# Design review of a minibinder against nucleoside diphosphate kinase

This site on nucleoside diphosphate kinase asks a binder to cover aromatic and aliphatic side chains while accommodating the lysines, glutamates and hydroxyl groups among them. Burying the first kind is generally favorable, but polar groups need new partners when they lose water. Every structure and effect reported here comes from prediction, not measurement.

Target sequence: MENTFLMVKPDGVQRQLIGEILQRFERKGFQLAGAKLMQISQELAEEHYGEHKGKSFYNELVEFITSGPVFAMVWQGENVIETSRQMMGKTNPKEALPGTIRGDYGVIVGKNIIHGSDSPEAAEREIGLFFKQEELVGYEKLMNSCIY

Starting three-helix binder: QNLSDDELQGIILVLDRYADMDGQVSEAEVERIFEESNRDVGMSLATLRREYREALRRARARR

Predicted complex (target, then binder):
Amino acid sequence: MENTFLMVKPDGVQRQLIGEILQRFERKGFQLAGAKLMQISQELAEEHYGEHKGKSFYNELVEFITSGPVFAMVWQGENVIETSRQMMGKTNPKEALPGTIRGDYGVIVGKNIIHGSDSPEAAEREIGLFFKQEELVGYEKLMNSCIY
Amino acid sequence: QNLSDDELQGIILVLDRYADMDGQVSEAEVERIFEESNRDVGMSLATLRREYREALRRARARR
């Protein structure tokens, strides 16, 4: 079973989309392994976006993600990294299909609601960055026989 | 143009900030800043110019 990191960004939290987003991933059949509302510190934001240091947009990204609380999540399931990104929709909401999070609720690229890890390596890094082991919960996957 | 989510969001946040400066930052200045600071990002100058014009339209709508 694969894990991914998903995060409702400050705009998504302010727009009261946490429950809507949780429902979509639960209904898809993915297993929630961790979730928390948190304020990202400056230091954490700088680590998260560290690959973009030196770019003209780096400070804007850090400022945006620290501008308010986020809802961080870990989801588990088969092919969850690629599938969750499909469910998020294209980065530009004008190109995101109806039925995706960004297609249904997004208006502009700068306020794009949700982040999802783009690879297994990114998922591992981001889960470790945002969650302690004690914040992750493992439990028996009884529903898998109804999904797979 | 193989931009990541972060790259595209970040660039658009910057363009919207410049657009809110009410004409203080020209298209040519935006292009120069991008070339100096974002050279290895995969956005073409044509795409950047188009996105800044969109940002200017958004800024006018907010006024």

Each variant is built on and compared with the baseline, the best design so far. All substitutions are in the binder.

1. G10->H replaces a helix 1 glycine that grazes target F57, E60 and L61. This variant is predicted to bind far less tightly than the baseline and is dropped. No reliable bound arrangement emerges, possibly because the helix lies too close to the target to admit a ring.

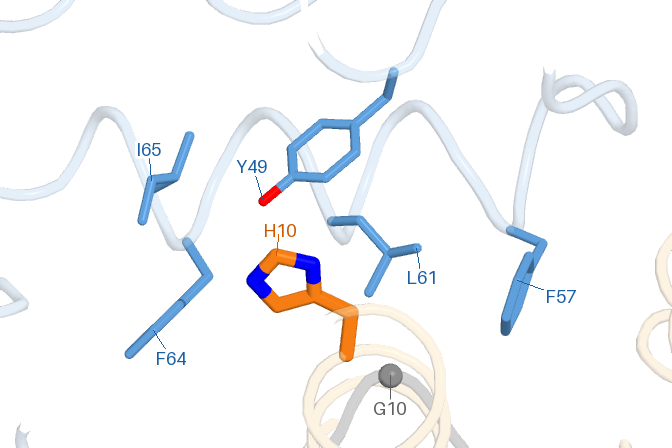
G10->H near target F57, L61 and F64, with the old residue gray, the new one orange and target residues blue. The close-ups each come from a single predicted structure, whose polar contacts are dashed; the discussion ignores those that don't recur across predictions.

2. G10->N and I11->L change that glycine and its neighbor, which rests against target F57. The modelled grip loosens sharply, and neither is kept. The binder cannot be placed with confidence; crowding at position 10 is plausible, but the two effects cannot be separated.

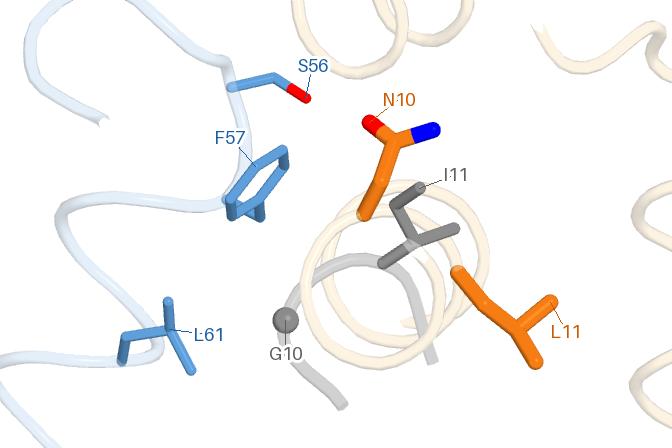
G10->N and I11->L laid onto the earlier design's pose, with target S56, F57 and L61.

3. D6->F replaces a helix 1 aspartate that contacts target Y49, hydrogen-bonds to H52 and sits near the like-charged E51. The variant looks like a worse binder in prediction and is dropped. The ring meets target H48, Y49, H52 and H115, while binder D5 switches its salt bridge from target R102 to R85. Added packing apparently does not repay the lost hydrogen bond.

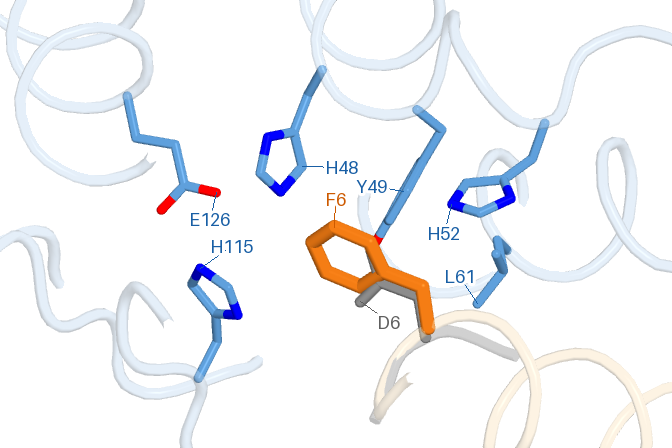
D6->F with target H48, Y49, H52 and H115.

4. G10->A and S37->L change the glycine and a helix 2 serine lying against target S56. The pair is expected to bind about as tightly as the baseline, which stays. A10 nestles against target F57 and L61, L37 also reaches F57, and binder I11 loses that ring. A methyl group seems to fit at position 10, though opposing effects could be cancelling.

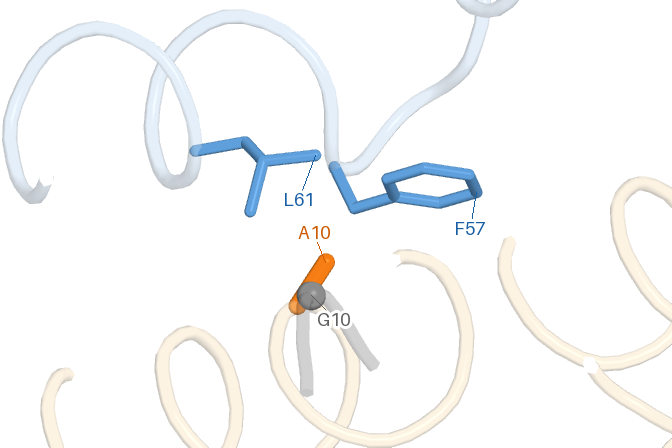
G10->A with target F57 and L61.

5. G10->I puts a branched hydrocarbon where glycine skims target F57, E60 and L61. The predicted grip loosens greatly, so glycine stays. No dependable pose results, suggesting that matching the hydrophobic neighbors cannot compensate for bulk.

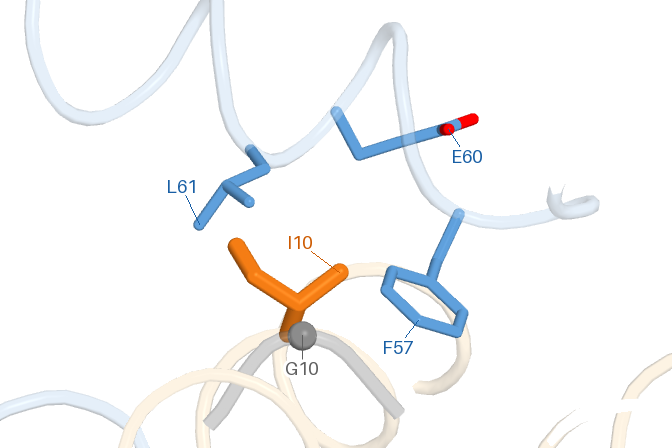
G10->I with target F57, E60 and L61.

6. D5->Q accompanies S37->R. The helix 1 aspartate hydrogen-bonds to target T91 and pairs with R102, while the serine touches target S56. The variant looks like a worse binder in the model and is dropped. Q5 hydrogen-bonds to both of the aspartate's partners, and R37 still meets S56. Losing the salt bridge may be the cost, but neither substitution is isolated.

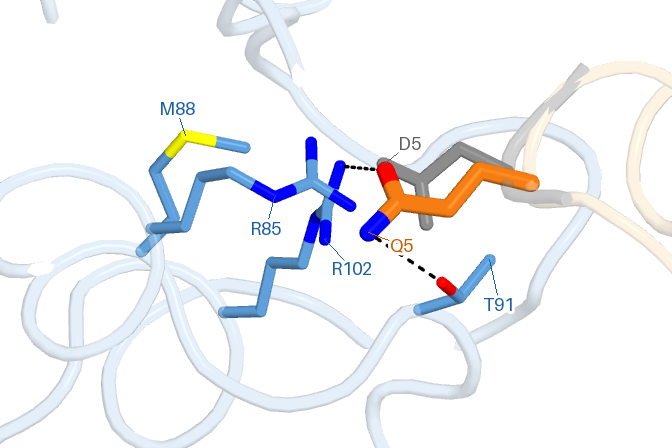
D5->Q with target R85, M88, T91 and R102.

7. L13->A shortens a helix 1 leucine set against target E60, F64 and G110, and R49->I changes a helix 3 residue without lasting target contact. Predicted binding is far weaker, and both are dropped. The complex has no trustworthy pose. Lost leucine packing is a likely cause, although R49->I could affect the binder's fold.

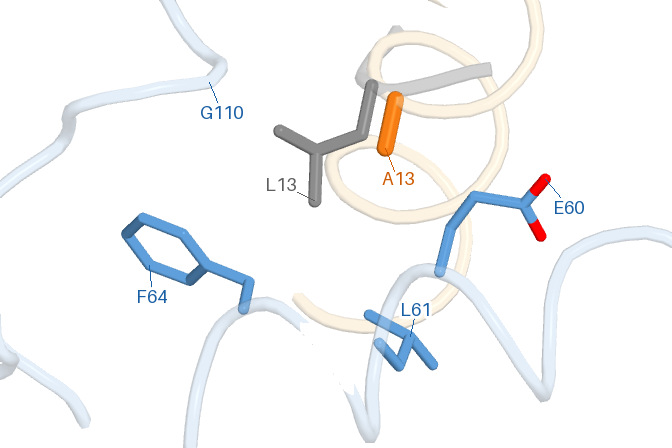
L13->A with target E60, L61, F64 and G110.

8. G10->M places a flexible side chain where glycine brushes target F57, E60 and L61. The computed grip loosens drastically, and the baseline stands. No convincing placement is found, so flexibility apparently does not relieve the crowding.

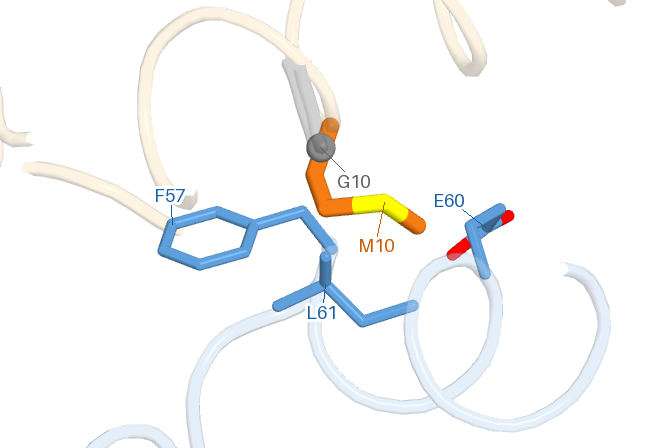
G10->M with target F57, E60 and L61.

9. S37->H replaces the serine resting on target S56. The variant looks like a better binder in prediction and becomes the baseline. H37 both touches and hydrogen-bonds to S56. Binder D40 takes over from N38 in bonding to that serine's backbone, and binder E7 gains a salt bridge with target K55. The benefit may lie in this wider rearrangement.

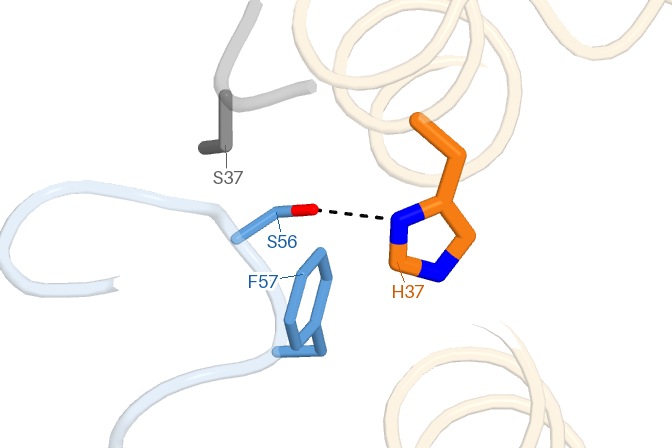
S37->H with target S56 and F57, the old binder laid onto the new pose.

10. G10->V replaces the glycine, now in light contact with target F57 and L61. This variant is expected to bind far less tightly and is dropped. Its pose is uncertain, as with every replacement larger than alanine, which again suggests too little room.

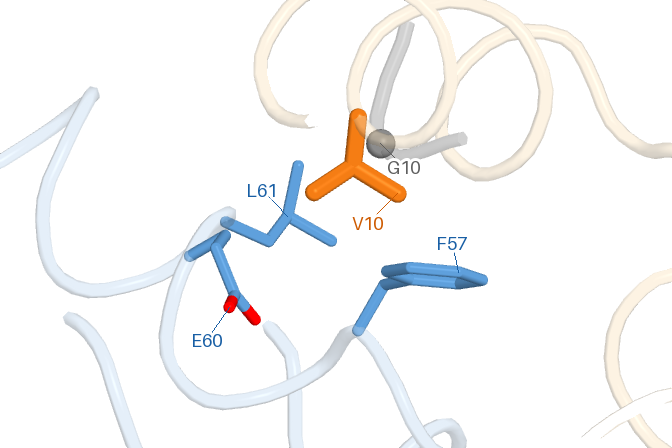
G10->V with target F57, E60 and L61.

11. L13->Y exchanges the leucine against target E60, F64 and G110 for a phenol. The modelled grip loosens greatly, so leucine stays. Tyrosine keeps those contacts, adds target L61 and hydrogen-bonds to the G110 backbone. However, binder Q9 loses its own bond there and its packing on L61 and F64, turning to target V109 and N112. Displacing Q9 probably costs more than tyrosine adds.

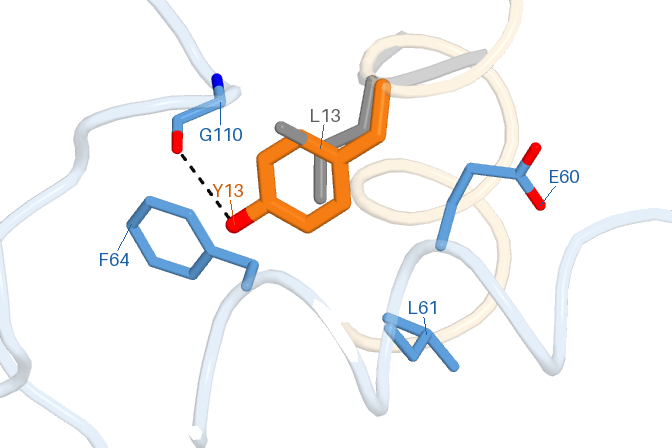
L13->Y with target E60, L61, F64 and G110.

12. I12->H comes with D40->E. The helix 1 isoleucine lies on target V109; the helix 2 aspartate touches target K55 and hydrogen-bonds to the S56 side chain and backbone. The variant looks like a better binder in the model, and both substitutions are carried forward. H12 retains V109, while E40 keeps the aspartate's contacts and adds packing against S56. Binder E54 gains a salt bridge with target K94, and binder L8 leaves V109. Glutamate's reach may suit this loop, but neither substitution can take sole credit.

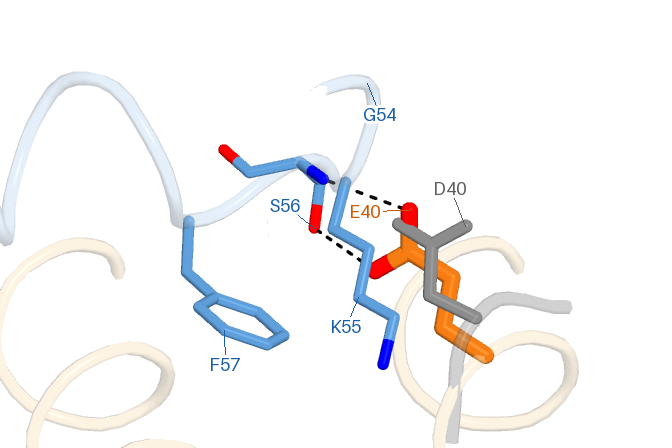
D40->E with target G54, K55, S56 and F57.

13. I33->S changes a helix 2 isoleucine that only brushes target S56. Taken alone, it is predicted to weaken binding greatly and is dropped. S33 makes no persistent target contact, binder H37 loses its hydrogen bond to S56, and binder E36 and E40 lose packing on that loop. Isoleucine may support the helical bundle that positions these residues.

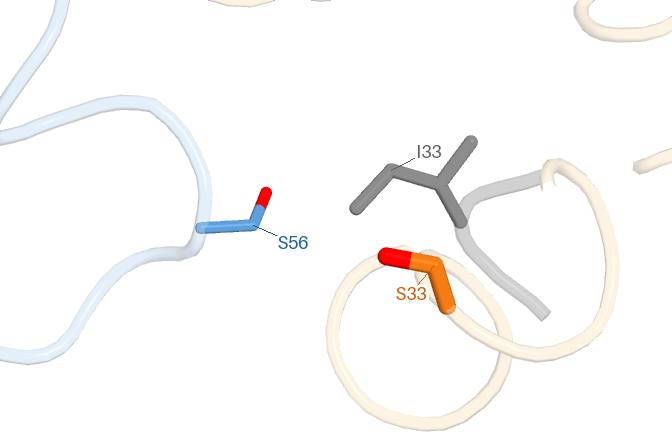
I33->S with target S56.

14. H37->I replaces the histidine that hydrogen-bonds to target S56. The predicted grip tightens, and this variant becomes the baseline. I37 scarcely reaches S56, so the histidine's bond appears dispensable. The contacts do not explain the gain.

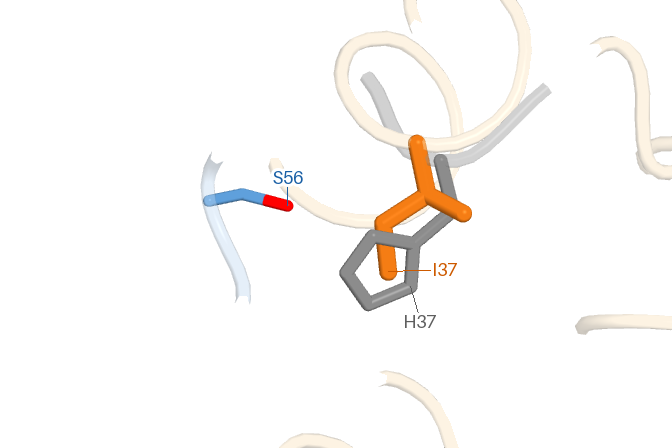
H37->I with target S56.

15. R58->V replaces a helix 3 arginine that leans on target I108 near the like-charged K94. The variant looks like neither a better nor a worse binder in prediction, so arginine stays. Valine holds no steady contact with the target; lost packing and relieved repulsion may offset each other.

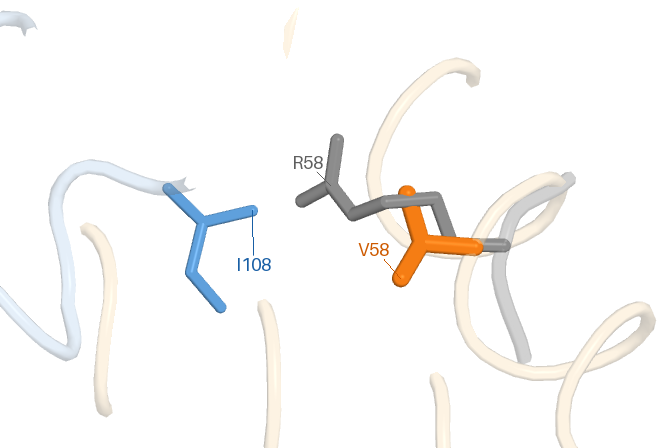
R58->V with target I108.

16. N38->H changes a helix 2 asparagine that no longer contacts the target consistently. The variant is expected to bind about as tightly as the baseline and is not kept. Histidine also stays clear, which probably explains the indifference.

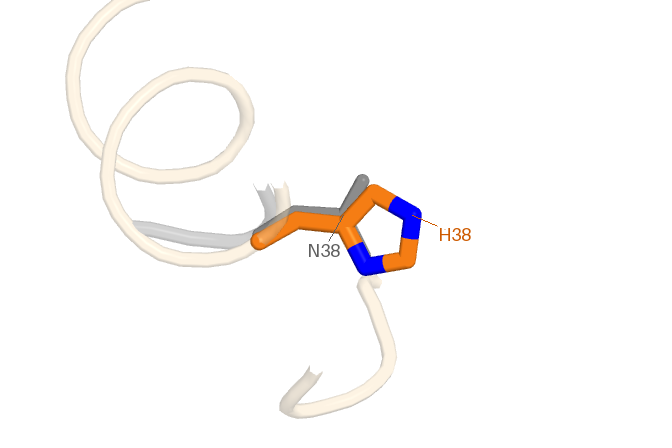
N38->H, with no target residue close enough to draw.

17. L8->M lengthens a helix 1 side chain resting on target T91. The computed grip neither tightens nor loosens appreciably, and leucine remains. Methionine keeps T91 and also reaches target V109, a contact that seems to add little.

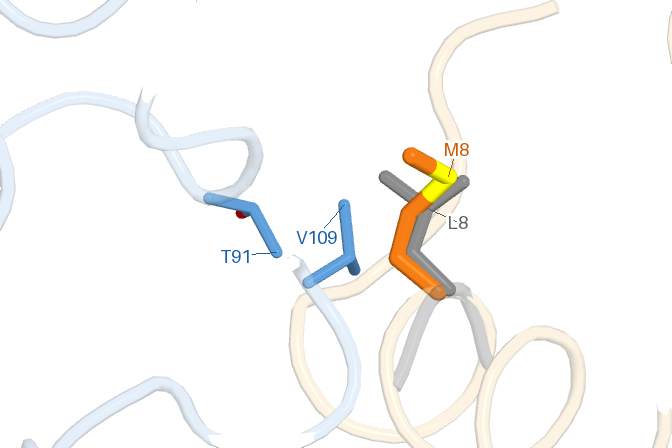
L8->M with target T91 and V109.

18. E54->R reverses the charge of a helix 3 glutamate now only marginally touching target K94. The variant looks neither better nor worse in predicted binding, and the baseline stands. Arginine brings like charge near K94, and binder E7 loses its salt bridge with target K55. Water may screen these charges enough to make both changes minor.

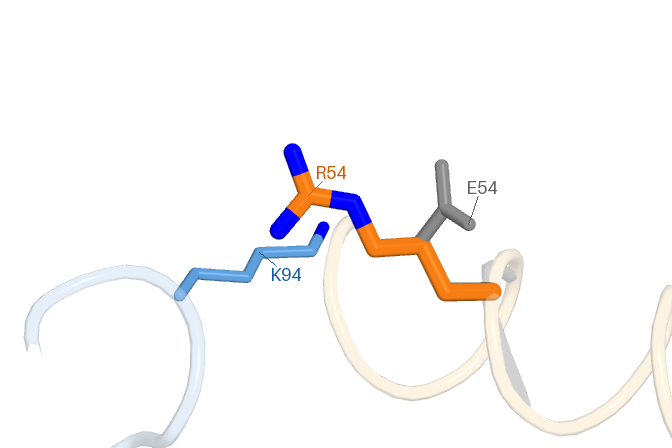
E54->R with target K94.

The best design overall is variant 14, which carries I12->H, S37->I and D40->E and is predicted to bind far better than the start.

Final sequence: QNLSDDELQGIHLVLDRYADMDGQVSEAEVERIFEEINREVGMSLATLRREYREALRRARARR

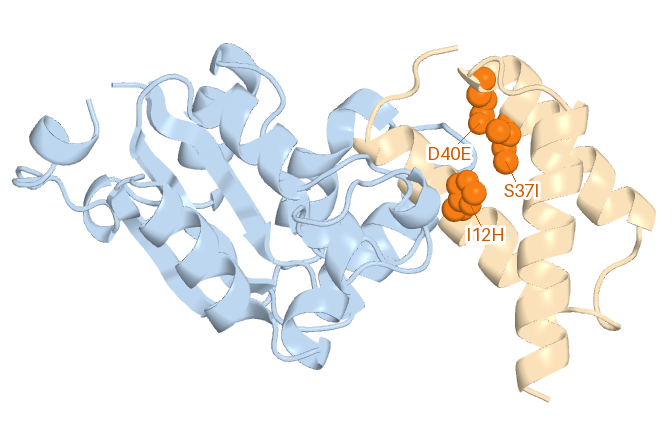
The final complex, with the target pale blue, the binder pale orange and side chains that differ from the start as orange spheres.

The predictions favor a binder whose first helix lies close against target F57, L61 and F64. That means glycine at binder position 10, or possibly alanine, and leucine at 13, leaving Q9 room to bond to the target G110 backbone. They favor aspartate over phenylalanine at 6, beside target H52, and less certainly aspartate at 5, opposite target R102.

On helix 2, they favor isoleucine at 33 and 37, despite little direct contact. Glutamate at 40 holds the target K55 and S56 loop, though its benefit is seen only together with histidine at 12. Binder positions 8, 38, 54 and 58 tolerate the substitutions tried. The main things to avoid are anything larger than alanine at 10, tyrosine and probably alanine at 13, and serine at 33.